# Editing a minibinder against a putative biotin carboxyl carrier protein

The target was a putative biotin carboxyl carrier protein from Corynebacterium.

Target sequence: MNKEQSNMDGKVNRMDICAPFAGVVHYHVTPGQRVEPGETLAVVEAVKLEAPVVSPVAGTVGSLDRDDFSNVDGGDRIVAITD

Starting binder: DEEEEDETIELDPEDVKEIIESARKKVEELRDKLPGMSDKEIERIVRSFAPSDRKTQVPDDEEEKYYALYLQIFMQFVKAILAQAQ

Predicted structure:
């Protein structure tokens, strides 16, 4: 257990990024790419709207969990950010 | 026609930064409590500060997108804290 000093500082070993709602995912990054907080990882496109999925932390893009342009449900893991 | 593509809403970098910071602050308020919360309690908290009240009003499309981003970021932080507590 960490002493409460770095759980949210972007120093987690792995952060799973999930789709915010059901839609079609389109990745804007590739495995091994470095990202900073706020950087777009993917876009999830639904009928009425399109929302970017951004990284909340700095890190490295891991494997893409879904195929590009595939359907996902809200809460489905689509990519992980590792340190 | 390009209407099928939807208006690509360019998110202002300042707005995205504010959303991340706001979500982080909210999660920090709950940080000490989060490891002991059940999934049901976490979901209740998320719903309690969501403006989407499907009972009476539907927010604008723009506002809904920004709120969805906020919830996305909030849940990402929550999951990170819970993973560290494993």
């Amino acid at each position: 257990m960490n002493k409460e000093q770095s759980n949210m500082d972007g120093k987690v070993n792995r952060m799973d990024i999930c789709a915010p709602f059901a839609g079609v995912v389109h990745y804007h990054v590739t495995p091994g790419q470095r990202v900073e907080p706020g950087e777009t990882l993917a876009v999830v496109e639904a009928v009425k709207l399109e929302a970017p999925v951004v990284s909340p932390v700095a890190g490295t893009v891991g494997s893409l969990d879904r195929d590009d342009f595939s359907n996902v449900d809200g809460g489905d893991r689509i990519v992980a950010i590792t340190d | 026609d390009e209407e099928e593509e939807d208006e690509t809403i360019e998110l202002d970098p300042e707005d995205v930064k504010e959303i991340i910071e706001s979500a982080r602050k909210k999660v920090e308020e709950l940080r000490d409590k989060l490891p002991g919360m059940s999934d049901k309690e976490i979901e209740r908290i998320v719903r309690s500060f969501a403006p989407s009240d499907r009972k009476t009003q539907v927010p604008d499309d723009e506002e809904e997108k920004y709120y969805a981003l906020y919830l996305q970021i909030f849940m990402q932080f929550v999951k990170a804290i819970l993973a560290q507590a494993q």

All structures and outcomes were computed predictions, with nothing measured in a laboratory.

## I73M+A80L

Swapped into the template (the best design so far, initially the starting binder), I73M+A80L impaired predicted binding. In binder helix 3, I73 had rested against target V54 and P56, while A80 had grazed target M15. The variant could not be placed reliably on the target. The longer side chains may have fitted poorly, but their effects were not separated.

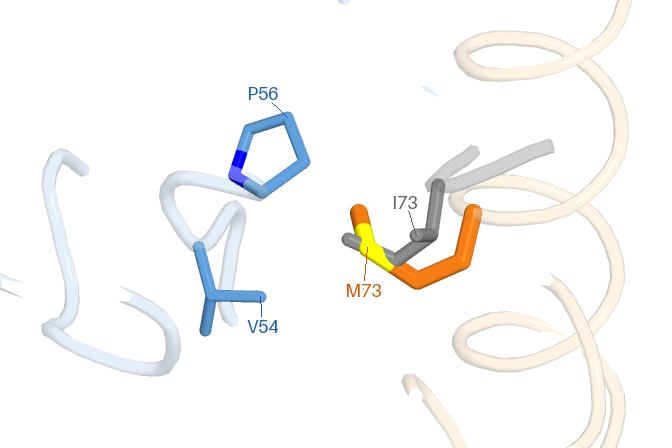
I73M beside target V54 and P56, with the old side chain gray, the new one orange and target residues blue. Dashes in these pictures mark polar contacts in a single prediction; the text counts only contacts that most of the models share.

## R24F

R24F was a predicted regression from the template. The arginine, in binder helix 1, had only brushed target M8, and the phenylalanine variant had no dependable docking position. So light a contact did not explain the loss.

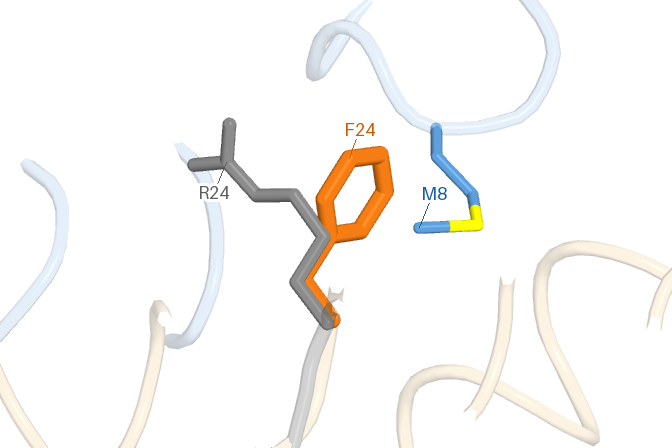
R24F near target M8, with the variant laid onto the template's pose.

## E64R+L69A

With E64R+L69A, modelled affinity fell sharply. In binder helix 3, E64 had made no lasting contact, and L69 had lightly touched target P52 and V54. The variant's placement was uncertain. Either the charge reversal or the loss of nonpolar surface could have been responsible.

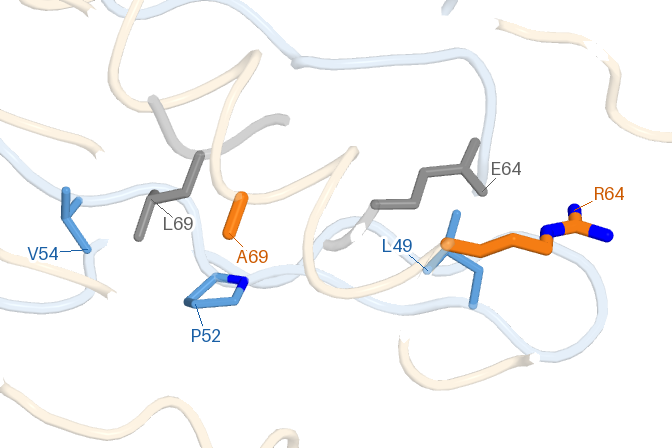
E64R+L69A with target L49, P52 and V54.

## R24D+I73A

R24D+I73A was a loss for predicted binding, and no reliable complex emerged. Alanine probably could not fill the space that binder I73 had occupied against target V54 and P56, although the charge reversal near target M8 may also have mattered.

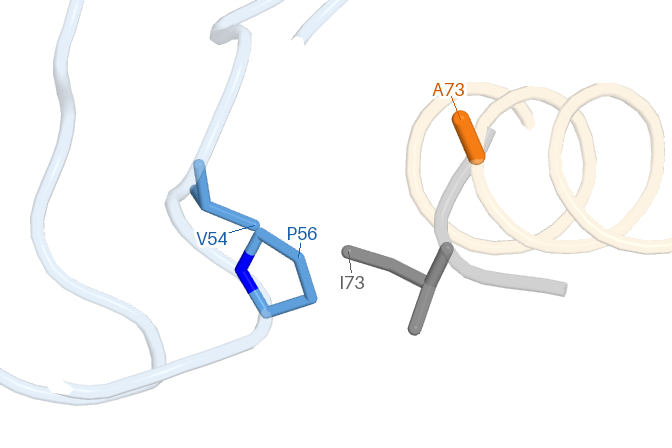
I73A beside target V54 and P56.

## E7A+E43N

Set against the template, E7A+E43N was superior in predicted binding, and both edits were carried forward. Neither binder position 7, in a loop, nor 43, in helix 2, held a steady target contact before or after, but binder T8 now met target E50. Removing two negative charges may have eased the approach to an acidic target.

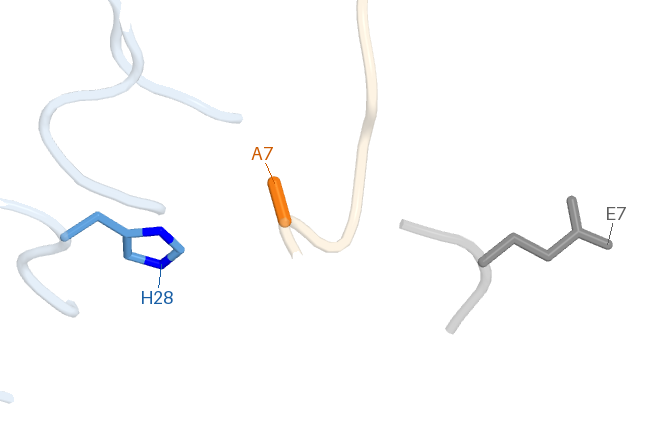
E7A near target H28, with the old binder laid onto the new pose.

## E28D+Q76L

Once E28D+Q76L was introduced, binding was expected to decrease greatly. E28, in binder helix 1, had skimmed target M8 and D9, while Q76, in helix 3, had lain against target I17 and P56. Leucine might seem suited to those nonpolar neighbours, yet the variant found no convincing placement. Neither edit could be singled out.

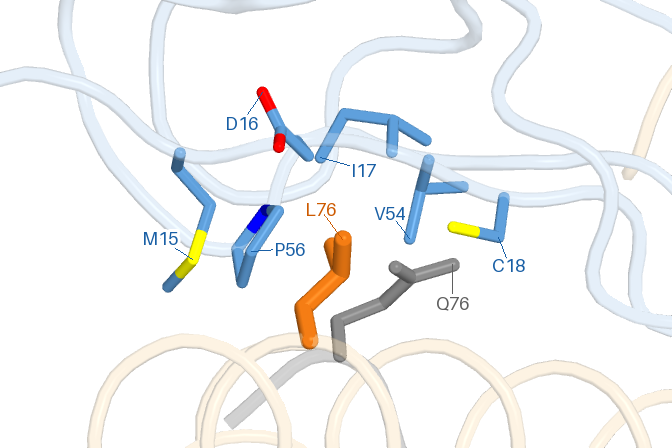
Q76L, laid onto the template's pose, near target M15, I17, C18 and P56.

## E28D+I73L

In the template, E28D+I73L severely impaired predicted binding. Binder I73 had leaned on target V54, and binder E28 had just reached target M8 and D9. One edit moved a side-chain branch and the other shortened an acid. Conservative as both were, no trustworthy binding arrangement remained.

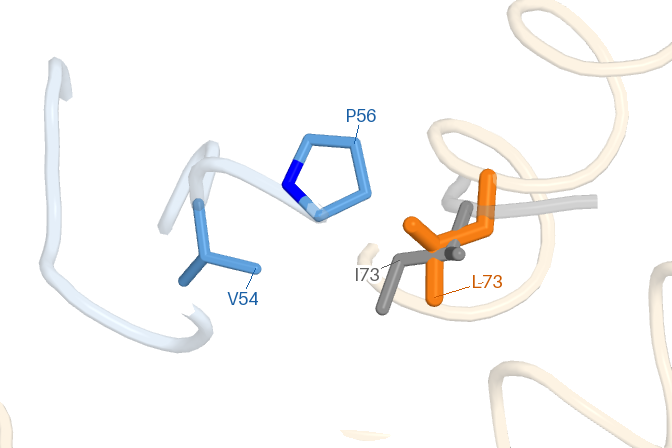
I73L beside target V54 and P56.

## M75F

M75F marked a predicted step back from the template. Neither methionine nor phenylalanine at this helix 3 position made steady contact with the target. The binder shifted, however, parting its T8 from target E50 and its I20 from target P37. In this template, the ring apparently disturbed the fit without finding a partner.

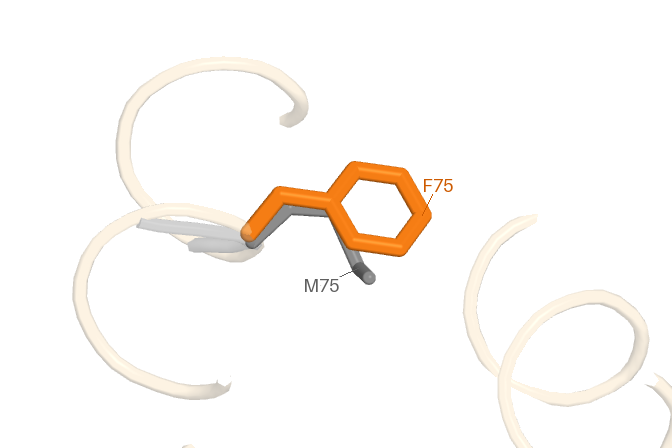
M75F, with no target residue close enough to be drawn.

## I73L

With I73L alone, predicted affinity fell. Binder I73's contact with target V54 gave way to an uncertain placement, suggesting that side-chain shape mattered in this template. The loss was smaller than with E28D+I73L, so E28D had probably carried a cost of its own.

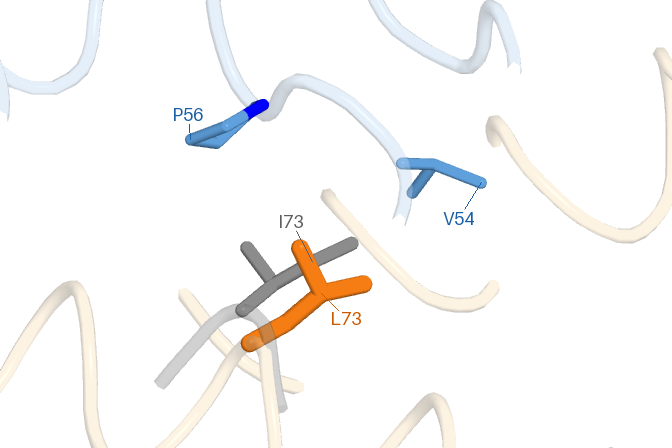
I73L with target V54 and P56.

## I73L+Q76T

I73L+Q76T was a gain for predicted binding, and the variant became the template. Binder L73 nestled against target V54 and P56. Binder T76 kept glutamine's contact with target I17, exchanged P56 for M15, and hydrogen-bonded to the backbone of target C18. Binder A68 also met target F21, although the binder lost T8's contact with target E50, I20's with target P37, and Q72's hydrogen bond to the target P52 backbone.

Because I73L alone had hurt, Q76T made the difference in this pairing. Its shorter, hydroxyl-bearing side chain plausibly let helix 3 settle where leucine fitted.

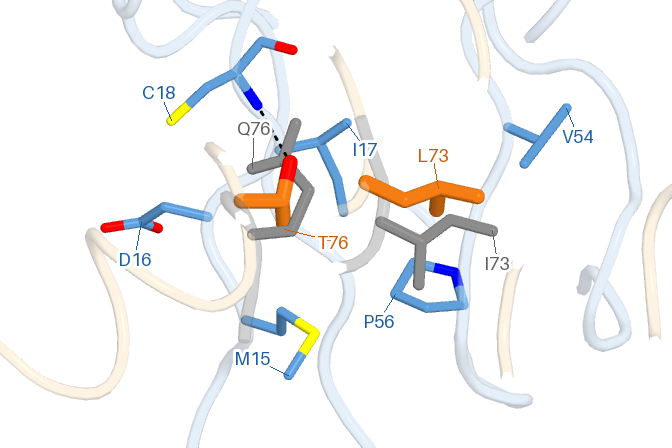
I73L+Q76T with target M15, I17, C18, V54 and P56.

## L69K+M75L

Compared with the new template, L69K+M75L was far inferior in predicted binding and lacked a dependable pose. Binder L69 had pressed against target V54, and binder M75 had grazed target C18. Placing a charge against valine was a plausible cost, though L69K was not tested alone.

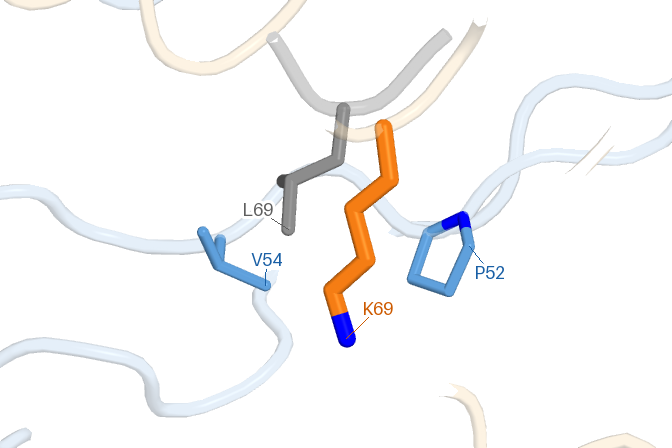
L69K beside target P52 and V54.

## R31K+Q72E

After R31K+Q72E, binding was expected to drop far below the template's. R31, in binder helix 1, had only brushed target M8, whereas binder Q72 had fitted against target P20 and V53 and hydrogen-bonded to the V54 backbone. The variant could not be docked with confidence. Glutamate adds charge and lacks glutamine's hydrogen-bond donor, making Q72E the likelier, though unproven, cause.

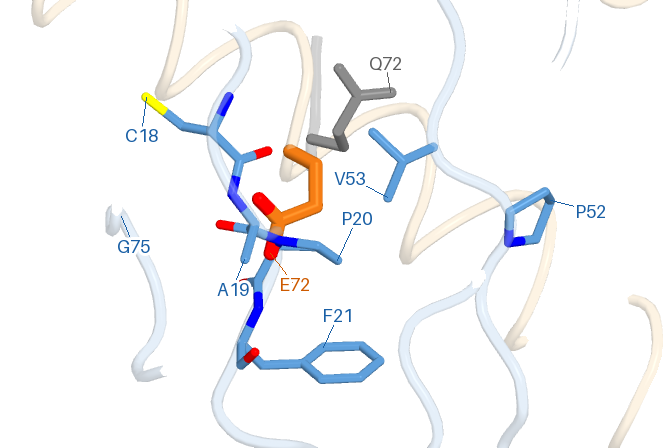
Q72E, laid onto the template's pose, near target P20, F21, P52 and V53.

## V16S+I20V+A83S

Introduced into the template, V16S+I20V+A83S greatly weakened modelled binding. In binder helix 1, S16 and V20 kept their predecessors' contacts with target G38 and P56, respectively, and position 83 in helix 3 still had no steady partner. Binder T76, however, lost its hydrogen bond to target C18, suggesting that the edits acted indirectly.

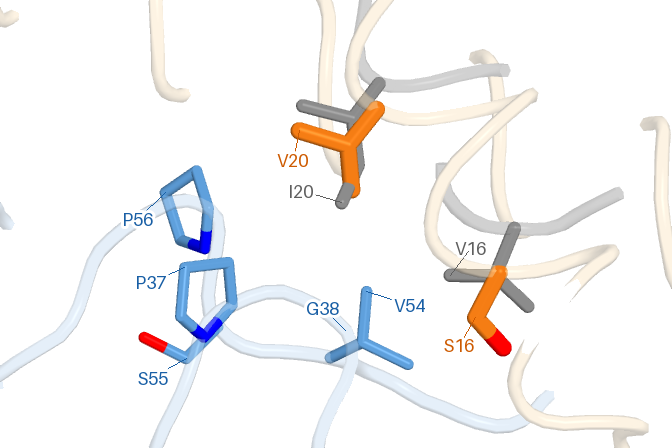
V16S+I20V with target P37, G38 and P56.

## F77R

F77R was a large predicted regression. The ring in binder helix 3 had sat against target M15 and P56, and with arginine no reliable complex was obtained. This nonpolar patch probably offered little to repay the cost of stripping water from a charged group.

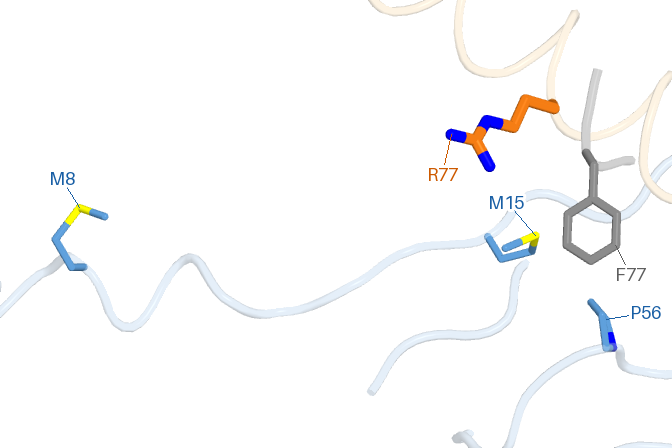
F77R with target M8, M15 and P56.

## I9L+F77Y

With I9L+F77Y, predicted affinity stayed about where it was, and the template was retained. Binder loop position 9 had no steady contact with either side chain, while binder Y77 met target M15 and P56 as phenylalanine had. Keeping an aromatic ring appeared to preserve that packing.

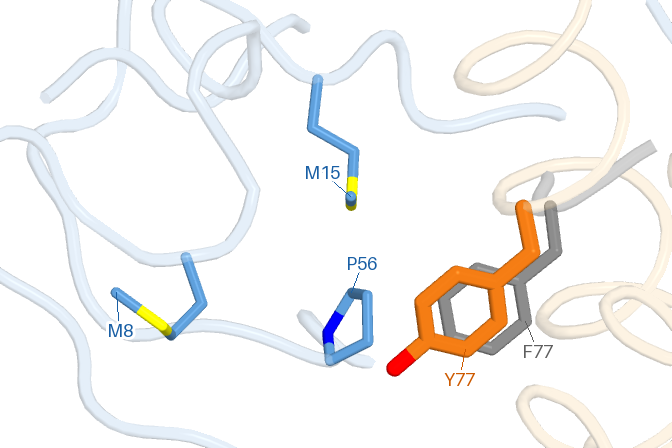
F77Y with target M8, M15 and P56.

## M75F+V78S+A83R

M75F+V78S+A83R was a gain for modelled binding, and all three edits were kept. Where binder M75 had only grazed target C18, F75 lay across target C18, P20, G74 and G75. Binder R83, replacing an unengaged alanine, formed a salt bridge with target D16, despite the like charges of target R14 and R77 nearby. Binder position 78 remained without a steady partner. Binder L11 let go of target P52, and binder L69 and L73 of target V54.

M75F alone had hurt in an earlier template, so the ring's new fit may have depended on I73L+Q76T or on its companion edits. No single edit could be credited with the gain.

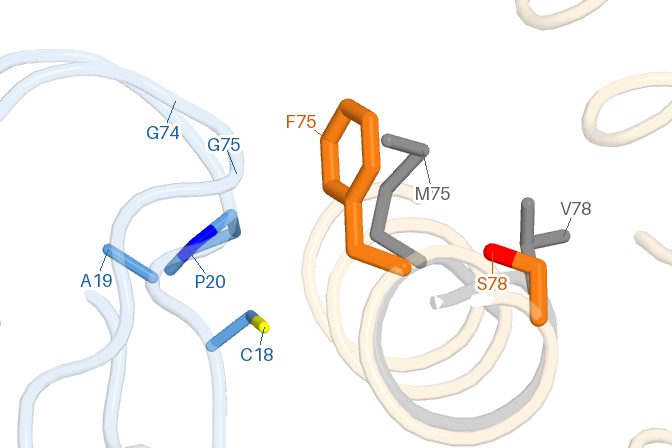
M75F+V78S with target C18, P20, G74 and G75.

## K79E

Against this template, K79E showed far inferior predicted binding. K79, in binder helix 3, had lain along target C18 and hydrogen-bonded to the target G75 backbone, whereas the variant had no credible placement. Glutamate cannot donate a hydrogen bond to a backbone carbonyl, and nearby target acids may also have repelled it.

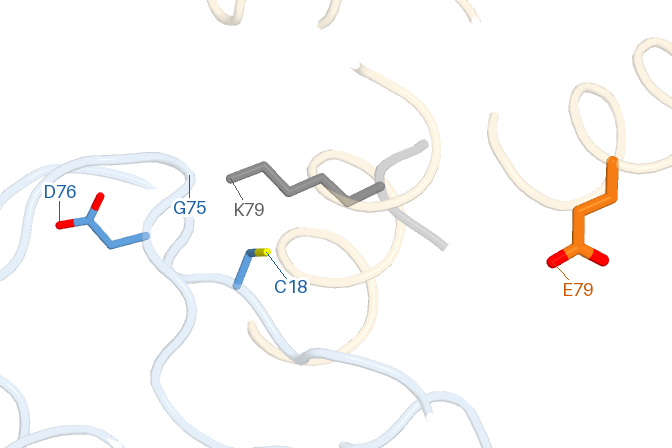
K79E, laid onto the template's pose, near target C18, G75 and D76.

## D39K

Once D39K was made, binding was expected to increase, and the edit was kept. D39, in binder helix 2, had made no lasting contact. K39 reached target G74 and hydrogen-bonded to its backbone, while binder L69 regained target V54. Lysine's length and positive charge probably suited this target loop, which also carried D73.

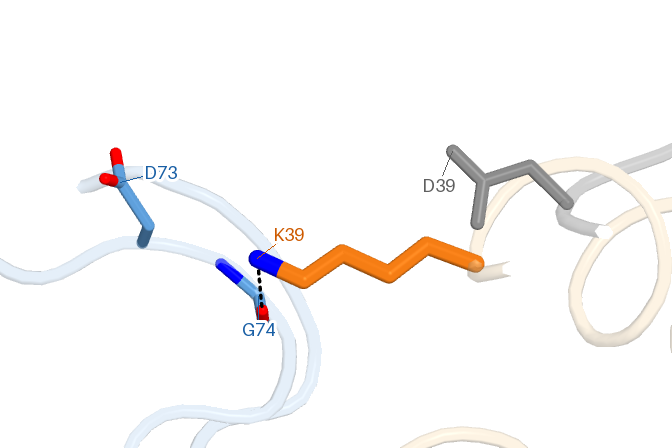
D39K beside target D73 and G74.

## The resulting design

The best design carried E7A+D39K+E43N+I73L+M75F+Q76T+V78S+A83R. Its interface was modelled with confidence, and its predicted binding was far better than the starting binder's.

Final binder: DEEEEDATIELDPEDVKEIIESARKKVEELRDKLPGMSKKEINRIVRSFAPSDRKTQVPDDEEEKYYALYLQLFFTFSKAILRQAQ

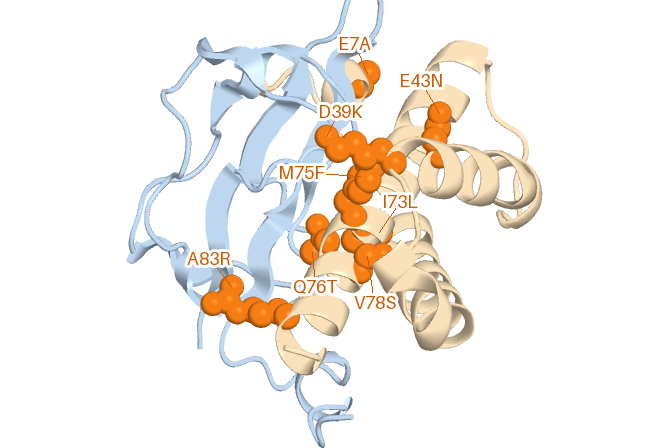
The whole final complex, with the target pale blue, the binder pale orange and side chains that differ from the start as orange spheres.

## What this target wanted from a binder

The predictions favored an interface carried by binder helix 3, with nonpolar side chains on nonpolar target surfaces: L69 on target V54, L73 on target P56, and an aromatic ring at 77 on target M15 and P56. Binder F75 covered target C18, P20, G74 and G75. Both L73 and F75 depended on context, since each had lowered predicted binding when introduced alone.

Among polar groups, the favored design had those able to reach the target backbone: binder Q72 to target V54, T76 to target C18, and K39 to target G74. Binder K79 and R83 placed positive charge near target D16.

The predictions disfavored arginine at binder position 77, glutamate at 79 and phenylalanine at 24. Less directly, combined edits argued against lysine or alanine at 69, glutamate at 72, alanine or methionine at 73, and aspartate at 28.